The surface covered by this 65-residue minibinder was a largely helical stretch of a DUF4760 domain-containing protein from Legionella, where aromatic and aliphatic side chains lay among charged ones. Every structure and binding effect described here came from prediction rather than measurement.

Target sequence, possibly one domain of the protein: MSNFLIGLFTLTGTLSGIWLKDYLEHKTSRLNSLKQKAIATYILCNHLRKALIVQQIVCKGIIEDPNYNYAQLKQDRPDTVLEDLEKMEILIVENFSNLYEDFLQFNSMIISHYRYLLRIMSNKQQISVNTDELKTEIDSYESQMTRLTNNLNQKLKEQFINRPDIYPNFYRYKAAVISFWQNFFKKDFN

Starting binder: MPKPTDEQVEMIVSDLFDRLEEWQYENGRPANRQDIEEVLDEIFADYSDIVSEEMFAPLRAYMLS

The two are predicted to dock like this:
């Protein structure tokens, strides 16, 4: 009788352990999927910023010299701005619908900035005055784009990317790295 | 090539640390020096249109020190 009860408890404990392990693995797999989609959305945001920053560099070069040669800067990068915006919209609608209004503001800003930069490139031979004003407007767009990107990505991080921090000092280390590299450019390029 | 803005520096470093966090979550352990070096190589490749190798080298050295 006691061997039967010991066997029954052992079997029940083993089956409950297997069932709990399977449940935790399924829940972990779903959480990983949502985290991956949030990171994919974050990467698309940064890819769009990078694409526009390259166009800003080209436009600033053109403003200083209408014959500025930028072919090599653009040779390896197809223009995917509108495609990337469409990909972001799909990810946000499917996975992060509470961020859709933030996405609409971001989308509107990216399109406005993109069109402004394209206008400068299309009219490069007509740039003769107000070069400082044009550069200031580019910098204003970059600041607005940075704010909207940071707002969207911060909300993604708060909700989906940064589950309980396994390495709690990692955030402090990031701030130090940002400060170090920013200060490097202030000292060494003066 | 113009030096990156403070906002561009923040963008690149944030991407670096997000990739390191994902790597550690997927692999179930802290990233070691070689793992960090591999992620730095990926970051440089992705941002080489914005930062030159000379501009990136101080970040690499700081992260690997």
């Amino acid at each position: 009788m006691s061997n039967f009860l010991i066997g029954l408890f052992t079997l029940t404990g083993t089956l409950s352990g297997i069932w709990l392990k399977d449940y935790l693995e399924h829940k972990t797999s779903r959480l990983n999927s949502l985290k991956q989609k949030a990171i994919a959305t974050y990467i698309l945001c940064n890819h769009l910023r990078k694409a526009l920053i390259v166009q800003q560099i080209v436009c600033k070069g053109i403003i200083e010299d209408p014959n500025y040669n930028y072919a090599q800067l653009k040779q390896d990068r197809p223009d995917t701005v509108l495609e990337d915006l469409e990909k972001m919209e799909i990810l946000i609608v499917e996975n992060f619908s509470n961020l859709y209004e933030d996405f609409l503001q971001f989308n509107s800003m990216i399109i406005s900035h993109y069109r402004y930069l394209l206008r400068i490139m299309s009219n490069k031979q007509q740039i003769s005055v107000n070069t400082d004003e044009l550069k200031t407007e580019i910098d204003s767009y970059e600041s607005q784009m940075t704010r909207l990107t940071n707002n969207l990505n911060q909300k993604l991080k708060e909700q989906f990317i940064n589950r309980p921090d396994i390495y709690p000092n990692f955030y402090r280390y990031k701030a130090a790295v940002i400060s170090f590299w920013q200060n490097f450019f202030k000292k060494d390029f003066n | 090539m113009p030096k990156p803005t403070d906002e561009q520096v923040e963008m690149i470093v944030s991407d670096l640390f997000d990739r390191l966090e994902e790597w550690q979550y997927e692999n179930g352990r802290p990233a070691n020096r070689q793992d960090i070096e591999e992620v730095l190589d990926e970051i440089f490749a992705d941002y080489s249109d914005i930062v030159s190798e000379e501009m990136f080298a101080p970040l690499r050295a700081y992260m690997l020190s």

Each mutant altered only the binder and was compared with the incumbent, the best design up to that point.

The first mutant had glutamate in place of Asp46, a second-helix residue whose backbone hydrogen-bonded to target Lys50. Predicted binding was essentially unchanged, and the starting design stayed. Glu46 formed a salt bridge with Lys50, but such pairs often repay little more than the cost of shedding water.

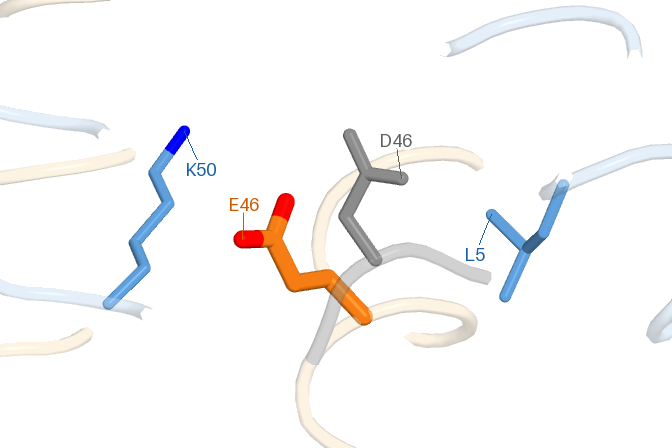
Glutamate in place of Asp46 near target Lys50, with the old side chain gray, the new one orange and target residues blue. Only one of the repeated predictions is pictured each time, with dashes for its possible hydrogen bonds; the description keeps to bonds found in a majority of the models.

Next came isoleucine in place of Tyr25, which sat in the first helix and only grazed target Asn32 and Lys35. The modelled interface improved greatly, making this the incumbent. The binder shifted, settling Ile25 against target Ile39, Tyr42 and Ile161, while binder Glu7 reached target Ile57 and Lys60. A compact, branched hydrocarbon probably suited this nonpolar patch, though the shift may have contributed too.

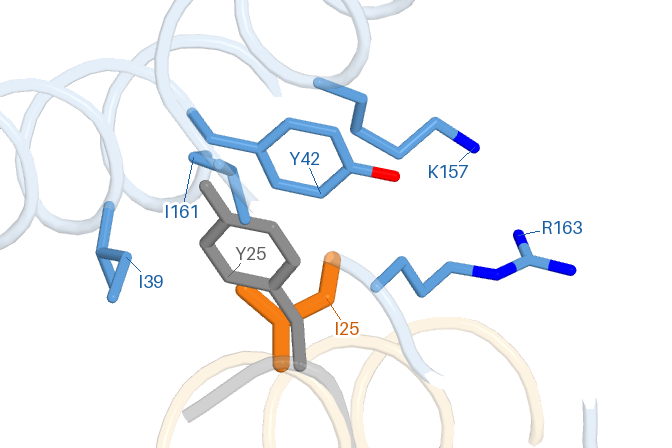
Isoleucine in place of Tyr25 beside target Ile39, Tyr42 and Ile161, with the old binder superimposed on the new pose.

Tyrosine in place of Gln8 altered a first-helix residue that scarcely reached target Ile57 and Leu73. Predicted binding stayed about level, so the mutation was set aside. The ring rested on both residues and hydrogen-bonded to target Tyr68, showing that extra contacts need not bring a predicted gain.

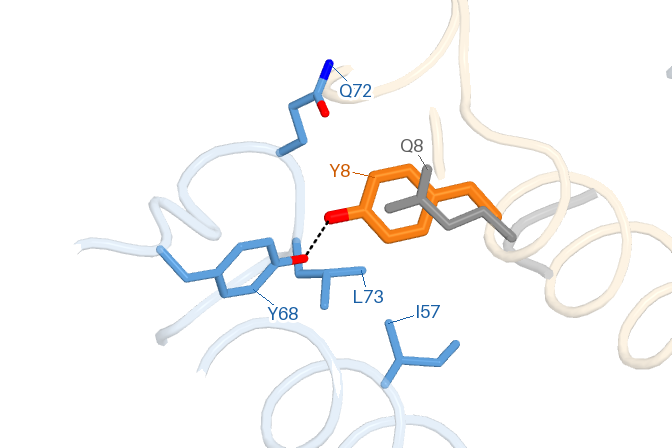
Tyrosine in place of Gln8, with target Ile57, Tyr68 and Leu73.

In the loop after the second helix, asparagine was tried in place of Asp49, which lay against target Gln72. This mutant was predicted to bind better and became the incumbent. Asn49 kept the contact and added a hydrogen bond to the backbone of Gln72, plausibly because an amide can donate a hydrogen where a carboxylate cannot.

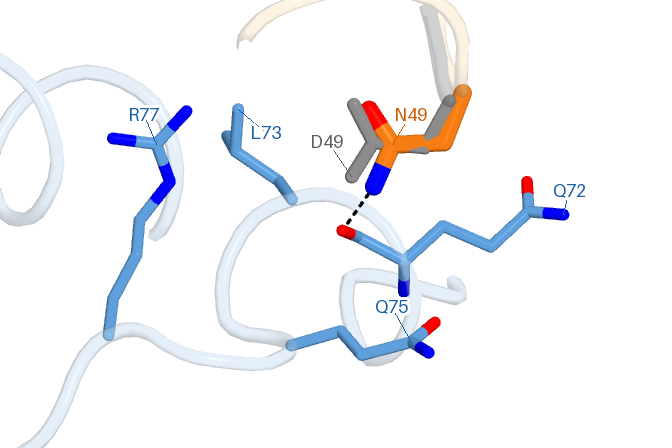
Asparagine in place of Asp49, with target Gln72 and Leu73.

Three mutations then came together: tyrosine in place of Gln8, glutamine in place of Glu37 and histidine in place of Met63. Gln8 had brushed target Ile57 and Tyr68, second-helix Glu37 had no lasting target contact, and Met63, near the binder's end, touched target Val177. The result was a predicted gain, and all three were carried forward. Tyr8 again met target Ile57, Leu73 and Tyr68, while Gln37 and His63 held no steady partner. Binder Met11, Ser14 and Phe17 gained contacts with target Leu73, Lys174 and Tyr171, respectively. No single mutation could be credited, particularly as Tyr8 alone had been neutral in an earlier background.

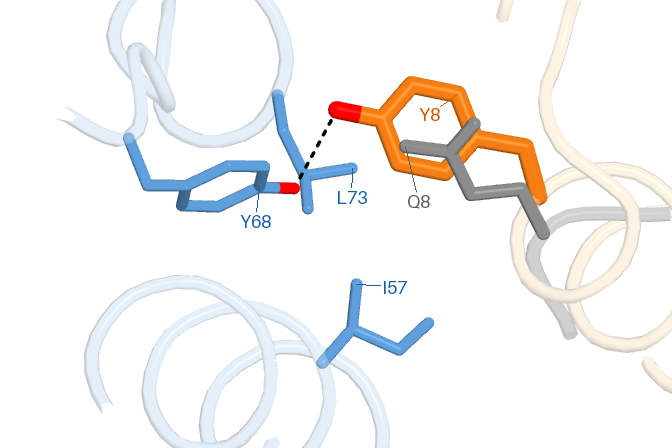
Tyrosine in place of Gln8 in the triple mutant, with target Ile57, Tyr68 and Leu73.

Glutamate in place of Asp6 lengthened an acid at the start of the first helix that touched target Gln182 and paired with target Lys186. The modelled interface deteriorated sharply. Glu6 preserved those interactions, but binder Lys3 lost target Phe185 and binder Ala31 lost target Phe170. The extra methylene may have disturbed how the binder was seated.

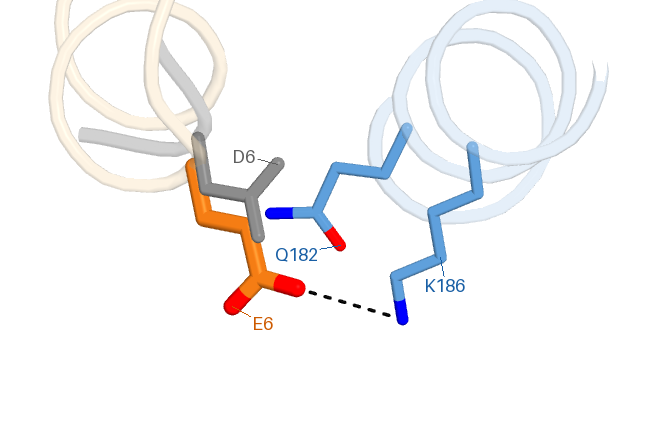
Glutamate in place of Asp6, with target Gln182 and Lys186.

Tyrosine in place of Ile25 restored the original residue where isoleucine had lain against target Ile39, Tyr42 and Ile161. A large predicted loss followed. Tyr25 kept those neighbours and also reached target Lys157, Arg163 and Pro164, yet binder Phe17 and Asp18 lost contacts with target Tyr171. The bigger ring perhaps prevented the helix from fitting closely.

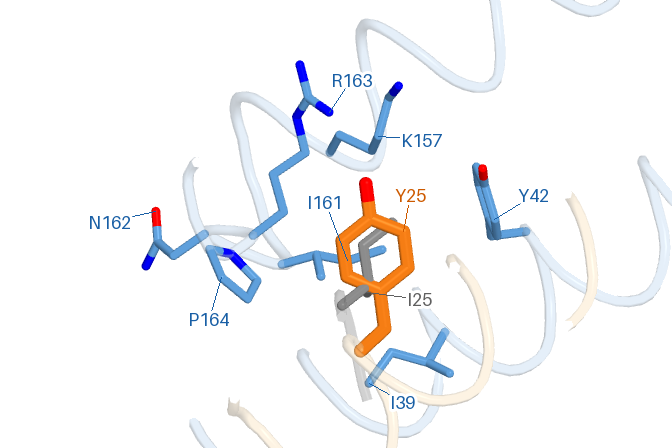
Tyrosine in place of Ile25, among target Ile39, Tyr42, Lys157 and Ile161.

Arginine in place of Ile25 put a charge against the same three target residues. It was expected to hurt badly, and no reliable binding arrangement emerged. Like tyrosine, arginine is longer and more polar than isoleucine, which probably suited this greasy patch poorly.

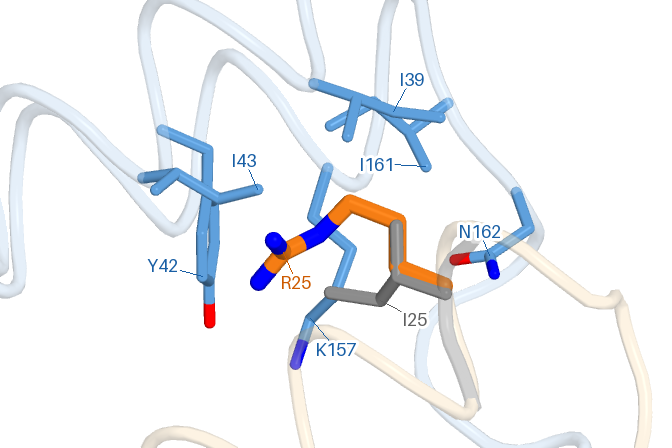
Arginine in place of Ile25, overlaid on the incumbent's pose near target Ile39, Tyr42 and Ile161.

Another mutant combined tyrosine in place of Asp15, arginine in place of Glu26 and isoleucine in place of Leu64. In the first helix, Asp15 had paired with target Lys50 and Glu26 had touched target Ile43, while Leu64, in the tail, rested on target Phe170 and Tyr173. Predicted binding was greatly reduced. The pose became uncertain, and the blame could not be divided among a removed salt bridge, a reversed charge and a reshaped hydrophobic side chain.

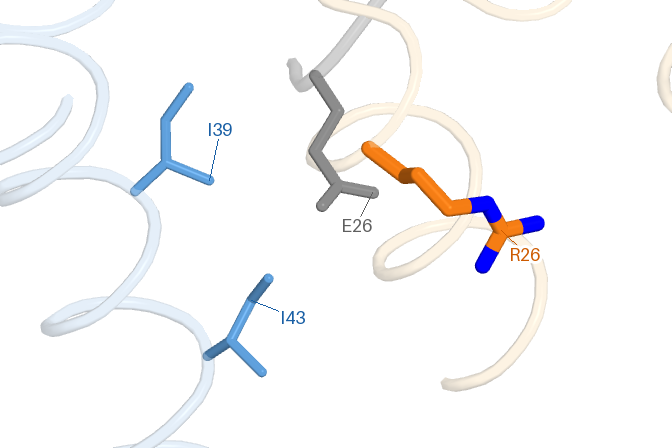
Arginine in place of Glu26, overlaid on the incumbent's pose near target Ile39 and Ile43.

Phenylalanine in place of Glu21 removed a first-helix acid that hydrogen-bonded to target Tyr42 and Tyr171 and formed a salt bridge with target Lys157. The mutant was predicted to bind far worse, with no dependable pose. A phenyl ring could replace none of those polar bonds, which likely explained the loss.

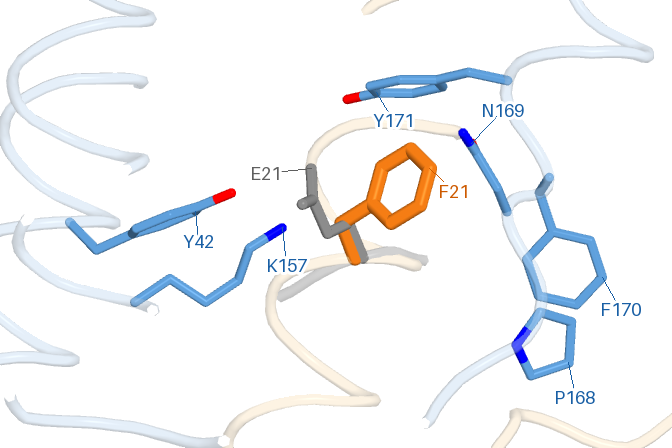
Phenylalanine in place of Glu21, overlaid on the incumbent's pose near target Tyr42, Lys157 and Tyr171.

One helical turn earlier, tyrosine went in place of Asp18, which paired with target Arg49 and hydrogen-bonded to target Tyr171. This brought a large predicted loss and left the binder's placement unsettled. Tyrosine can form hydrogen bonds, but presumably lacked the charge and small size that suited this spot.

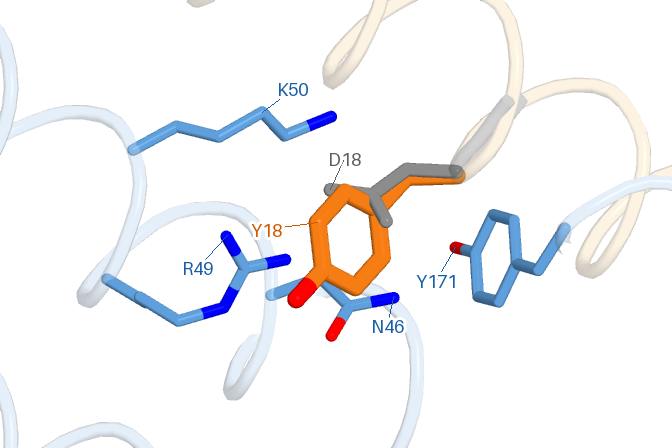
Tyrosine in place of Asp18, overlaid on the incumbent's pose near target Arg49 and Tyr171.

Tyrosine in place of Glu7, lysine in place of Arg19 and tyrosine in place of Ile25 were then combined in the first helix. Glu7 had touched target Ile57, Arg19 lay near the like charge of target Lys50, and Ile25 occupied its nonpolar patch. Predicted binding fell steeply, and no trustworthy pose was found. Tyr25 alone had already caused a large predicted loss, so little could be learned about the other two.

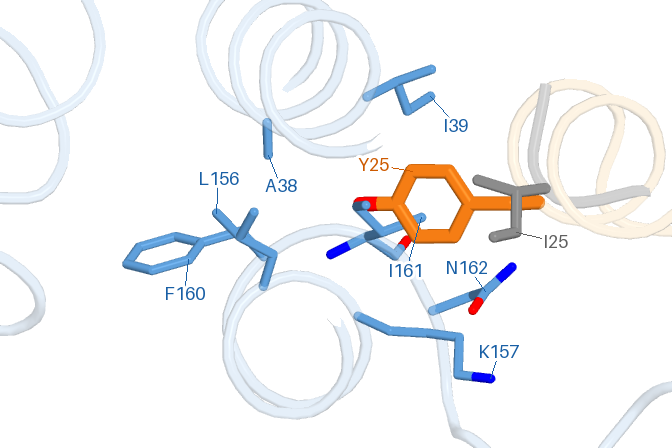
Tyrosine in place of Ile25 in this combination, overlaid on the incumbent's pose near target Ile39, Lys157 and Ile161.

Leucine in place of Phe17 changed a mid-helix residue nestled among target Phe170, Tyr171, Tyr173, Lys174 and Val177. The modelled interface deteriorated severely. Leu17 retained only Tyr173 and Lys174, and binder Asp6 and Asp18 also lost contacts, although a few new ones formed elsewhere. Leucine was apparently too small to span this aromatic cluster.

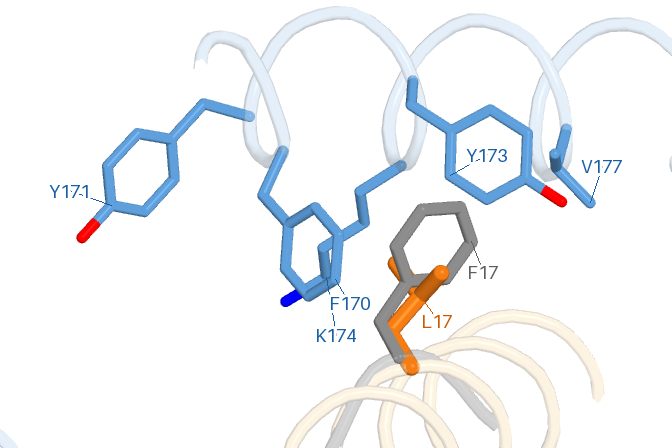
Leucine in place of Phe17, with target Phe170, Tyr171, Tyr173, Lys174 and Val177.

Between the first two helices, tryptophan was put in place of Pro30, which leaned on target Tyr167 and Pro168. It was expected to hurt, though less than the preceding mutation. Trp30 kept Tyr167 and traded Pro168 for target Ile166, while binder Phe17, Asp18 and Gln24 lost contacts with target Tyr171 or Phe170. Proline's compactness and rigidity may have helped position the loop.

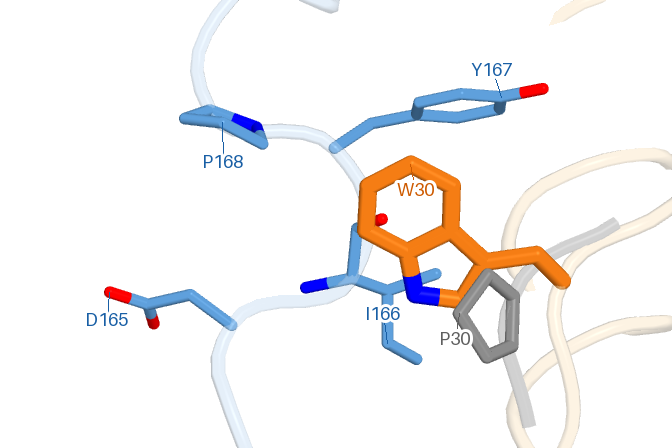
Tryptophan in place of Pro30, with target Ile166, Tyr167 and Pro168.

Phenylalanine in place of Ile12 enlarged a first-helix side chain that pressed on target Trp181. Predicted binding was much reduced, and the complex could not be modelled convincingly. Binder Val9, Val13, Val51, Phe56 and Leu59 already surrounded that tryptophan, so there was probably no room for another ring.

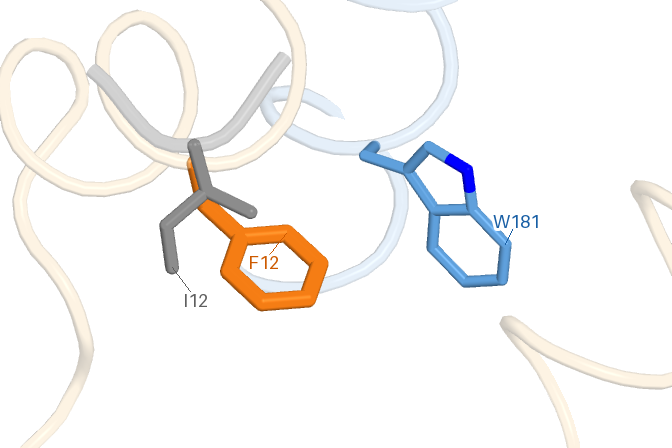
Phenylalanine in place of Ile12, overlaid on the incumbent's pose beside target Trp181.

In the third helix, leucine went in place of Met55, which touched target Phe185 and hydrogen-bonded through its backbone to target Trp181. The outcome was a large predicted loss. Leu55 kept both interactions, and binder Glu22 even gained a salt bridge with target Lys50, so the contacts did not explain the result.

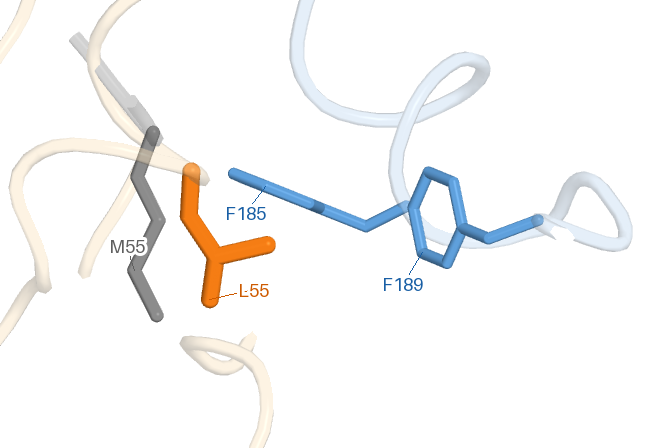
Leucine in place of Met55, with target Phe185 and Phe189.

The best design overall carried Tyr8, Ile25, Gln37, Asn49 and His63. It had a confidently modelled interface and was predicted to bind far better than the starting binder.

Final binder: MPKPTDEYVEMIVSDLFDRLEEWQIENGRPANRQDIQEVLDEIFADYSNIVSEEMFAPLRAYHLS

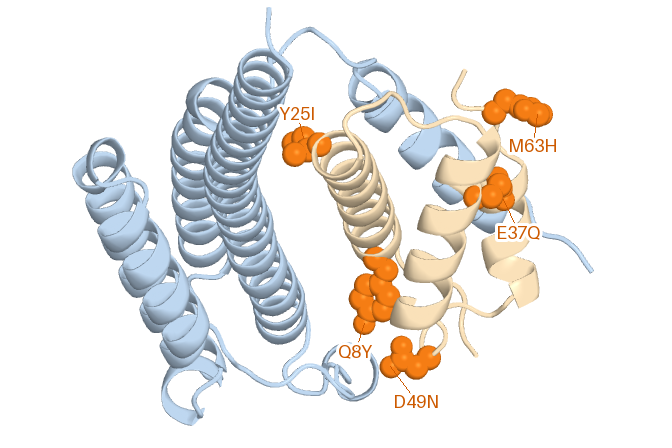
The final complex, with the target pale blue, the binder pale orange and side chains that differ from the start as orange spheres.

Against this target, the predictions favored nonpolar side chains of well-matched size at the binder's main contacts: compact isoleucine at position 25 for target Ile39, Tyr42 and Ile161, phenylalanine at 17 for the cluster around target Phe170 and Tyr173, and isoleucine at 12 for target Trp181. They also preferred methionine at 55 beside target Phe185 and proline at 30 against target Tyr167.

Among polar binder residues, they favored acids at 18 and 21 facing target Arg49, Lys157 and nearby tyrosines, the shorter aspartate at 6 beside target Lys186, and a hydrogen-bond donor at 49 for the backbone of target Gln72. Binder positions 8 and 46 tolerated the alternatives tried. The changes to avoid, by these predictions, were bulkier residues at 12, 25 and 30, a positive charge at 25, a smaller residue at 17, and aromatic rings in place of the paired acids at 18 and 21.